The target is a bacterial FAD synthase, the enzyme that converts FMN to FAD; the sequence used here may cover only one domain. The site is an exposed strand edge flanked by helices and loops.

Target sequence: MTIGFFDGVHIGHQALLRRLREFPHATILTFTSHPQSVLRPPAPPLLIPYELKIALLKPFADTVVIRDFTKEFASIPYDHLLDQFDISHLILGKGASFGESRKGREANVREYASKRGIEVEYCPKILFDGEPVSSSRIRKAVSEQNIPLAQQLLGRPL

The starting design, an 84-residue minibinder: MKTYKAELNDKKIIIDSNNGYVDVKIFDYKKKKLPFGMSIRIGKSKDFKDKNIPLEEIKRLLKFDGFSDEEIDEIISLVKKALQ

In silico complex, binder last:
Amino acid sequence: MTIGFFDGVHIGHQALLRRLREFPHATILTFTSHPQSVLRPPAPPLLIPYELKIALLKPFADTVVIRDFTKEFASIPYDHLLDQFDISHLILGKGASFGESRKGREANVREYASKRGIEVEYCPKILFDGEPVSSSRIRKAVSEQNIPLAQQLLGRPL
Amino acid sequence: MKTYKAELNDKKIIIDSNNGYVDVKIFDYKKKKLPFGMSIRIGKSKDFKDKNIPLEEIKRLLKFDGFSDEEIDEIISLVKKALQ
Repeated sequence: MTIGFFDGVHIGHQALLRRLREFPHATILTFTSHPQSVLRPPAPPLLIPYELKIALLKPFADTVVIRDFTKEFASIPYDHLLDQFDISHLILGKGASFGESRKGREANVREYASKRGIEVEYCPKILFDGEPVSSSRIRKAVSEQNIPLAQQLLGRPL
Repeated sequence: MKTYKAELNDKKIIIDSNNGYVDVKIFDYKKKKLPFGMSIRIGKSKDFKDKNIPLEEIKRLLKFDGFSDEEIDEIISLVKKALQ
């Protein structure tokens, strides 16, 4: 299982998603709106339309679970959120956080998982030209009219 | 593409069957937001040839989201219909 917004489904996301796909019954938890819209408004502009994001995620999983990122959802404790799923392997991006007060951090998630026989993996950030691939870096490249860089970071044409 | 729709307890249920997927969408009119969304692959990954949907996982997730047994039964009935 993995959790993320996955805006743009960029090459960093794809590396994590390829790792997820190696497991049976792969599950993605994602959202209809950017979590920042609730946590620290305003949200950044989306890199891609919602329907395209879901279409790009579908090949990497057997199940894509979709939630609205509401204030109520953001208040769910990280362990209660994880308890909704039958998890054997949890595949997350390095530095990922989730759940109430963002307490679903690596140390807490590893403790949760150790008590339940869940295997946990934090995937390293992917670098391109020595810099981390991120949705923010891609938005900046687009705003600067650097379409070749944006496409390289996305791993597909715009 | 086949689409199945129902309304129950101020919720709108939409189930689409298309391109080897079943998409489940449930809108709660009182909350004005999507309380549950799910996209499920029908024809398994390269290592799995079973066409069955994980109905027990759907029920579990709906239960955790606070859906009633009546609502869960209706949703599961529509998912089964979409598989035909």

Every structure and every effect on binding described here comes from calculation, and none from experiment.

At the outset, the binder's fourth strand pairs with the target's edge: binder Gly37, Ser39 and Arg41 form backbone hydrogen bonds with target Ile66, Val64 and Asp62, respectively. From the binder's first helix, Arg60, Leu61 and Phe64 rest on the target loop spanning Asp83 to Phe85, while Asp65 forms a salt bridge with target Arg67. Each step modifies the parent sequence, the best design so far, and is compared with it.

Step 1 changes leucine 61 to phenylalanine and aspartate 65 to leucine, and predicted binding is far weaker. No reliable pose emerges. Leucine cannot keep the salt bridge to target Arg67, and the ring may crowd target Gln84 and Phe85, but the two effects cannot be separated.

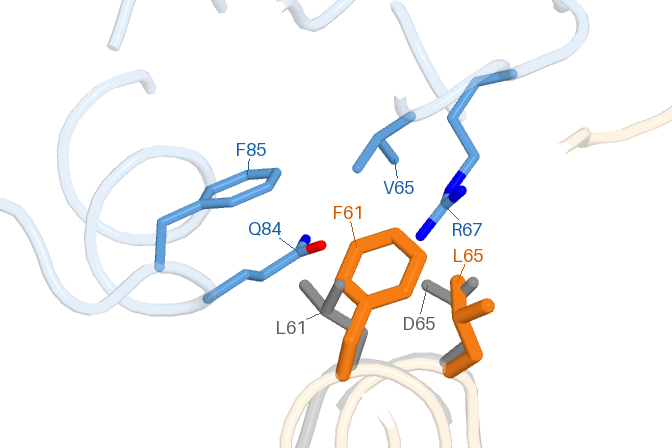
Leucine 61 to phenylalanine and aspartate 65 to leucine, overlaid on the parent pose, with old side chains gray, new ones orange, and target Val65, Arg67, Gln84 and Phe85 blue. These views use one predicted model apiece and draw its polar contacts as dashes; the discussion ignores those that don't recur across predictions.

Step 2 combines glycine 37 to glutamate, glutamate 57 to serine and leucine 61 to glutamine, leaving predicted binding about the same. Glu37 adds a hydrogen bond to target Tyr50 and packing against target Ile66, whereas Ser57 gives up a glancing contact with target Thr27 and Gln61 loses target Gln84. Gains and losses may cancel.

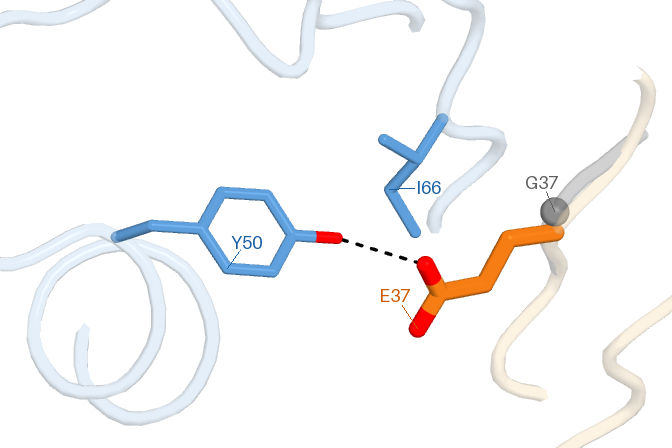
Glycine 37 to glutamate, beside target Tyr50 and Ile66.

Step 3, aspartate 50 to methionine, gives a far poorer predicted binder. This binder loop residue had no stable target contact, and the variant cannot be placed with confidence, so contacts offer no explanation.

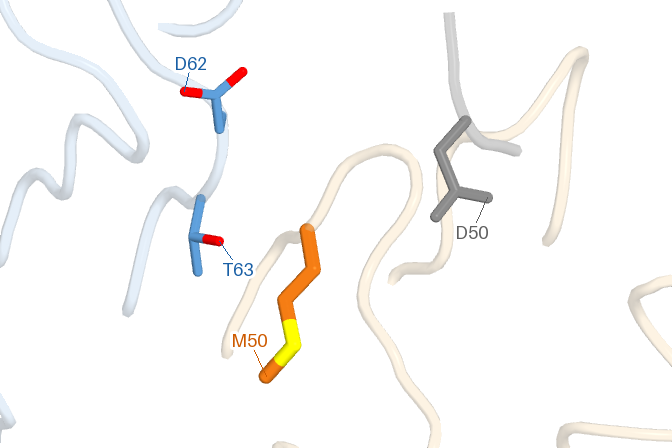
Aspartate 50 to methionine, overlaid on the parent pose, with target Asp62 and Thr63.

In step 4, glycine 37 to histidine, the design is predicted to bind better. His37 keeps the backbone bond to target Ile66, lies against that residue and hydrogen-bonds to target Tyr50. Binder Arg41 also gains contact with target Pro59. The ring probably uses surface that glycine leaves uncovered. This becomes the parent sequence.

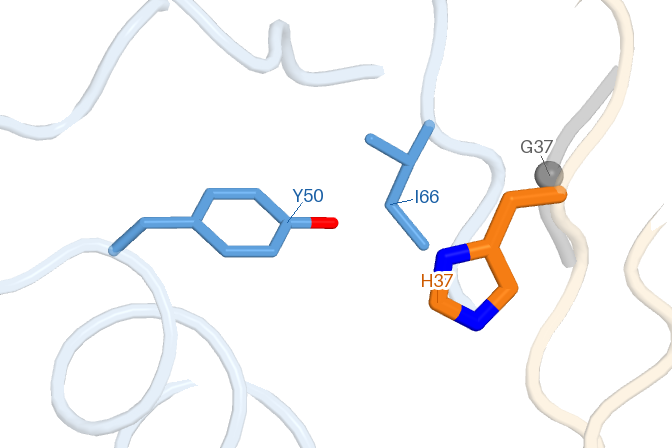
Glycine 37 to histidine, beside target Tyr50 and Ile66.

Step 5 changes arginine 41 to glutamine and glutamate 57 to lysine; predicted binding is weaker. Gln41 replaces a close approach of like charges at target Arg21 with a hydrogen bond, but forfeits arginine's bonds to the backbone of target Lys58, Pro59 and Ala61. That loss may dominate, although the charge reversal at the weakly engaged position 57 could contribute.

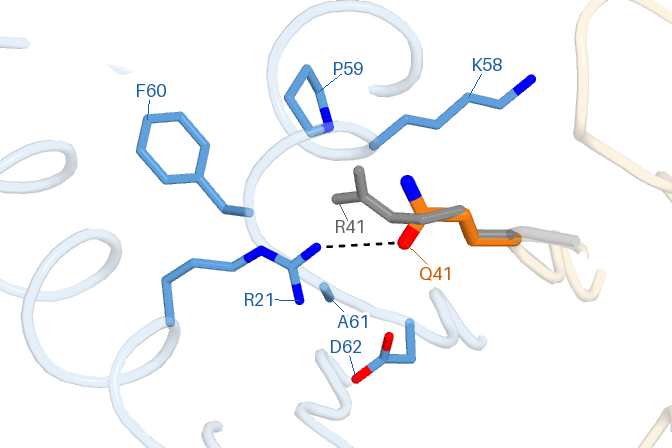
Arginine 41 to glutamine, with target Arg21 and Lys58 through Asp62.

Step 6, arginine 41 to tyrosine, yields a poorer predicted binder. Tyr41 still pairs with target Asp62 but also loses the bonds to target Lys58, Pro59 and Ala61. In this pose, that stretch of backbone seems to suit arginine's long reach and multiple hydrogen-bond donors.

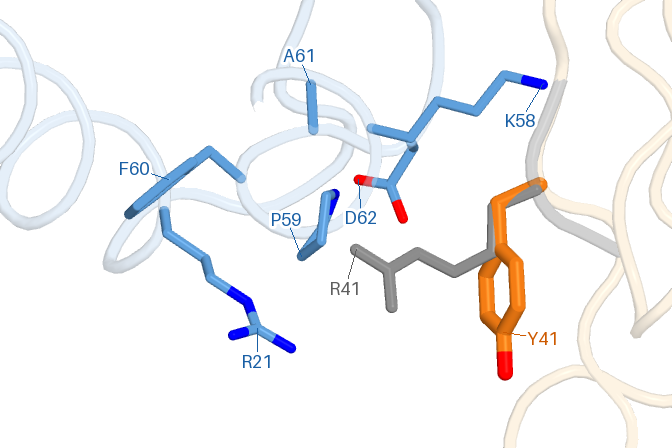
Arginine 41 to tyrosine, with target Arg21 and Lys58 through Asp62.

Step 7 joins arginine 41 to tyrosine with glycine 43 to serine, and the variant is predicted to bind better. The strand slides by two residues, so that binder Ser39, Tyr41 and Ser43 now pair with target Ile66, Val64 and Asp62. Tyr41 lies against target Lys58 and Val64, whose aliphatic carbons suit a ring, and binder Phe36 reaches target Thr32 and Asp68. In exchange, binder His37 loses its bonds to target Tyr50 and Ile66, and binder Asp23 its salt bridge to target Lys58. Only Ser43 distinguishes this variant from step 6, suggesting that it favors a register in which tyrosine is useful. Both substitutions are carried forward.

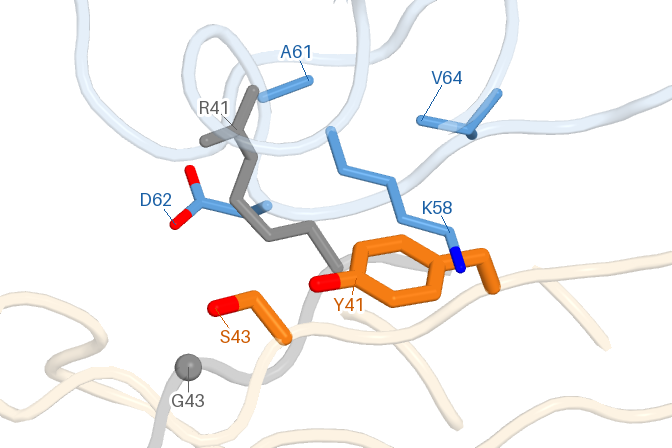
Arginine 41 to tyrosine and glycine 43 to serine, with the old binder overlaid on the new pose near target Lys58, Ala61, Asp62 and Val64.

Step 8 changes glutamate 57 to aspartate and phenylalanine 64 to isoleucine, making binding much less likely by the model. The shorter acid loses its hydrogen bond to target Thr27, and Ile64 contacts target Ile76 in place of His80. Binder Phe36 also leaves target Thr32 and Asp68. Either substitution could be responsible.

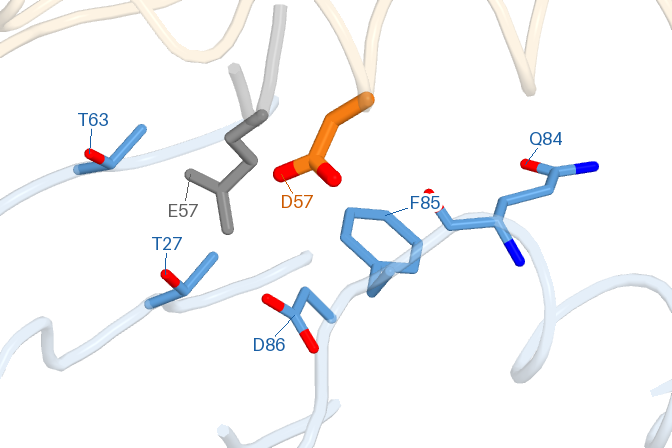
Glutamate 57 to aspartate, with target Thr27, Thr63 and Gln84 through Asp86.

With serine 39 to lysine in step 9, predicted binding is far weaker. Ser39 was paired with target Ile66; the variant has no dependable pose. A long, charged side chain may fit poorly within the paired strand.

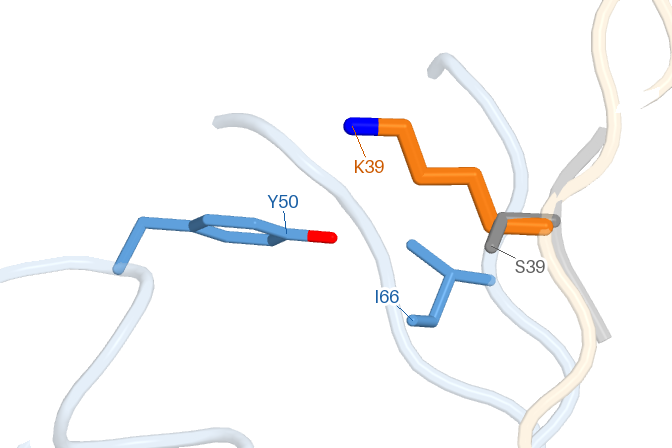
Serine 39 to lysine, near target Tyr50 and Ile66.

Step 10, phenylalanine 64 to threonine, produces a design predicted to bind worse. Thr64 retains target Gln84 but loses target His80, presumably because it is too small to span both.

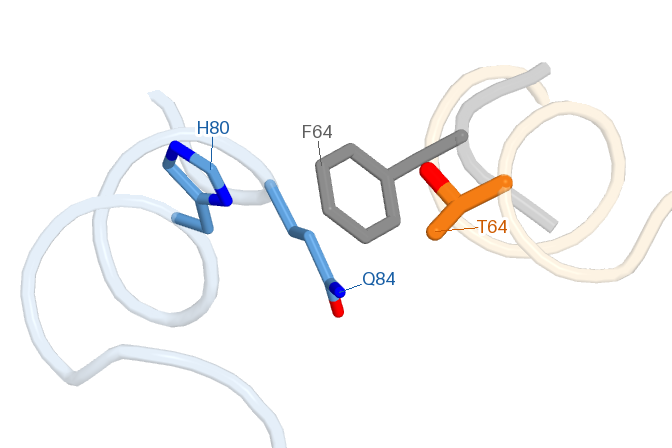
Phenylalanine 64 to threonine, beside target His80 and Gln84.

Step 11 changes serine 39 to methionine and serine 43 to histidine, with predicted binding essentially unchanged. The strand returns to its earlier register: Met39 pairs with target Val64, and binder His37 regains target Tyr50 and Ile66. His43 bonds to the backbone of target Lys58 and Ala61, while binder Phe36 loses its packing. The two arrangements appear comparable, and the parent sequence stays.

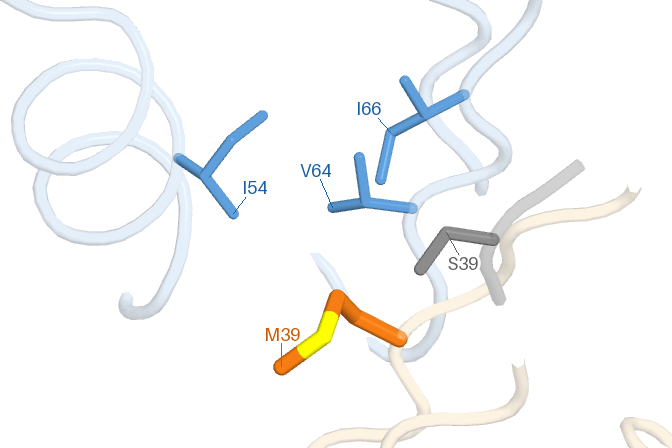
Serine 39 to methionine, with the old binder overlaid on the new pose near target Ile54, Val64 and Ile66.

Step 12, phenylalanine 48 to tyrosine with arginine 60 to histidine, gives about as good a predicted binder. Tyr48 still rests on target Asp62, and His60 keeps the bond to the backbone of target Asp83, though it loses target Phe85. Largely preserved contacts may explain the tolerance. Neither substitution is retained.

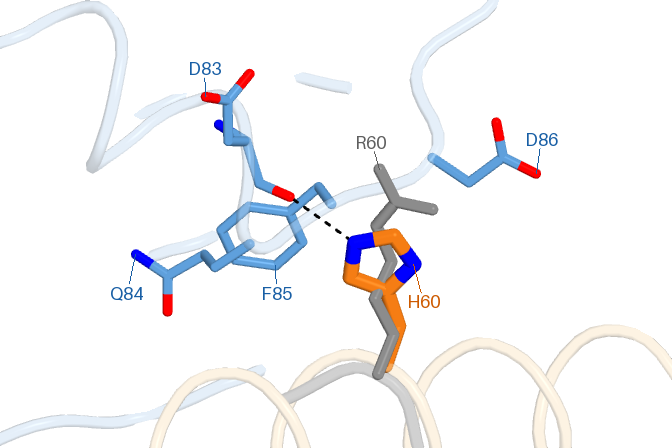
Arginine 60 to histidine, against target Asp83 through Asp86.

In step 13, phenylalanine 64 to asparagine, the design is predicted to bind far worse. Like threonine, asparagine loses target His80. In addition, binder Phe36 leaves target Thr32 and Asp68, and binder Glu57 loses its bond to target Thr27. New bonds from binder His37 to target Arg67 and Asp68 evidently do not compensate, suggesting that the Phe64 ring helps seat the wider interface.

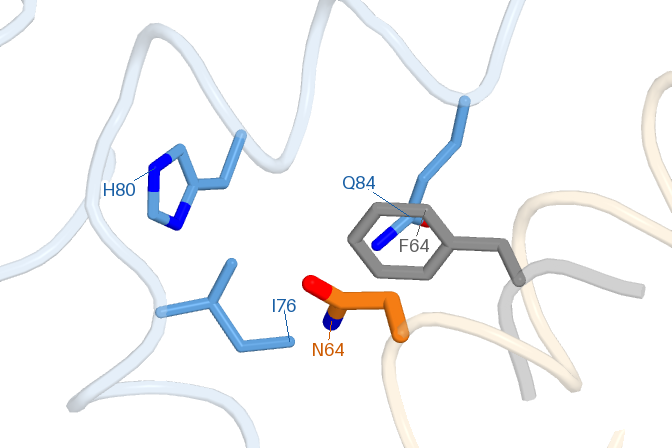
Phenylalanine 64 to asparagine, with target Ile76, His80 and Gln84.

Step 14 changes isoleucine 40 to methionine and tyrosine 41 to arginine, and predicted binding is weaker. Met40 only grazes the target. Arg41 recovers its bonds to the backbone of target Lys58, Pro59 and Ala61 and forms a salt bridge with target Asp62, but the strand slips back and binder Phe36 loses its packing. Arginine seems to favor the old register even with Ser43 present, though methionine's part is not isolated.

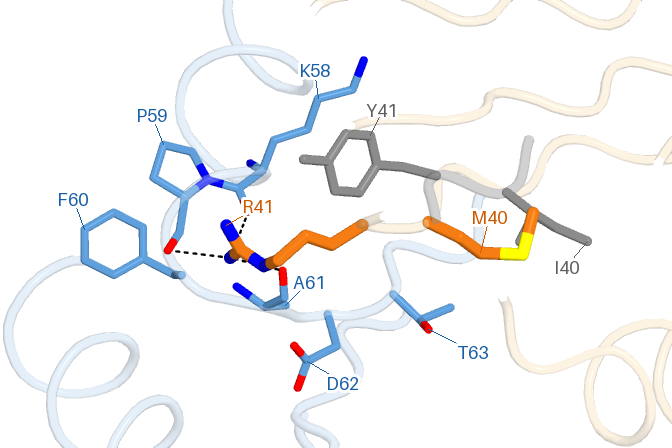
Isoleucine 40 to methionine and tyrosine 41 to arginine, with the old binder overlaid on the new pose near target Lys58 through Thr63.

Step 15 combines isoleucine 40 to valine, glutamate 56 to arginine and valine 79 to alanine, giving a better predicted binder. Val40 settles against target Val65, which isoleucine only brushed, and binder Phe48 and Leu61 gain contacts with target Ala61 and Gln84, respectively. The smaller side chain may allow a closer fit. Arg56 and Ala79 make no lasting target contact, but could act indirectly. All three enter the parent sequence.

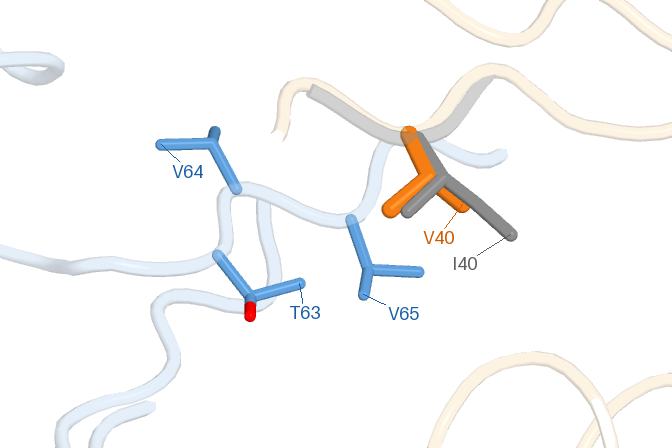
Isoleucine 40 to valine, along target Thr63, Val64 and Val65.

Step 16 changes proline 35 to valine, glutamate 57 to serine and leucine 61 to serine; by the model, the variant is less likely to bind. Position 35 stays clear of the target. Ser57 loses glutamate's bonds to target Thr27 and Thr63, and Ser61 trades packing against target Val65, Gln84 and Phe85 for a hydrogen bond to Gln84. The serines are plausibly too short, though their separate effects are unknown.

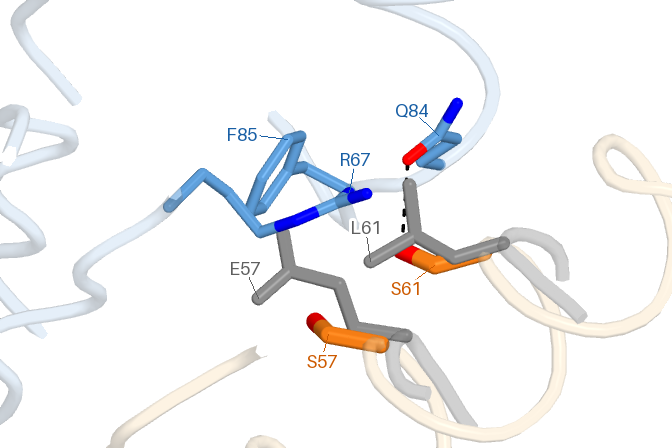
Leucine 61 to serine and glutamate 57 to serine, with the old binder overlaid on the new pose near target Arg67, Gln84 and Phe85.

Step 17 changes lysine 33 to arginine, serine 39 to lysine and aspartate 65 to glutamate, and predicted binding is far weaker. Arg33 gains a salt bridge to target Glu72, but Glu65 loses the one to target Arg67, and binder Phe36 and Met38 lose packing. Lys39 keeps its pairing with target Ile66; step 9 makes it a suspect, without establishing it as the cause here.

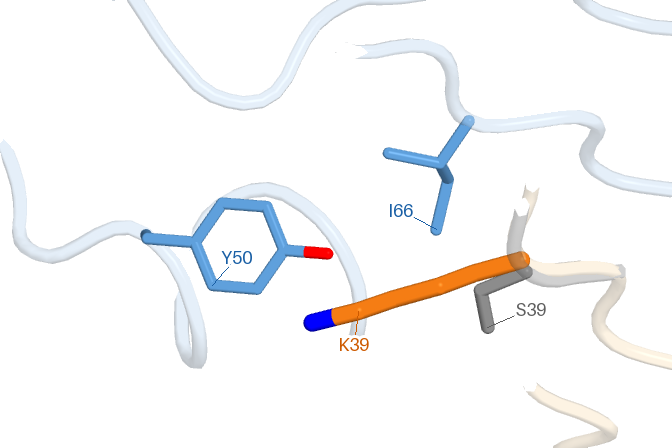
Serine 39 to lysine, beside target Tyr50 and Ile66.

The best design is that of step 15, which has a confidently modelled interface and is predicted to bind far better than the start. It carries His37, Val40, Tyr41, Ser43, Arg56 and Ala79.

Final sequence: MKTYKAELNDKKIIIDSNNGYVDVKIFDYKKKKLPFHMSVYISKSKDFKDKNIPLREIKRLLKFDGFSDEEIDEIISLAKKALQ

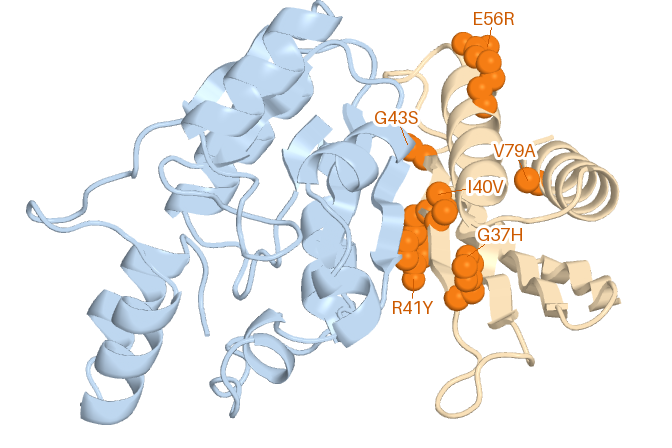
The final complex, with the target pale blue, the binder pale orange and side chains that differ from the start as orange spheres.

For this target, the predictions favor a binder strand that pairs with target Ile66, Val64 and Asp62. In the best arrangement, small serines at binder positions 39 and 43 flank Tyr41, whose ring meets target Ile54, Lys58, Val64 and Ile66. A compact valine at 40 fits target Val65, Phe36 covers target Thr32 and Asp68, and His37 offers a hydrogen bond to target Arg67. Side chains on this strand are best judged together, since their partners change with the register.

On the binder helix, the predictions favor a glutamate at 57 long enough to reach target Thr27 and Thr63, a hydrogen-bond donor at 60, leucine at 61 and phenylalanine at 64 against the target loop around Gln84, and aspartate at 65 facing target Arg67. They disfavor lysine at binder position 39, small polar residues at 64, and methionine in place of Asp50, even though that residue lies outside the interface.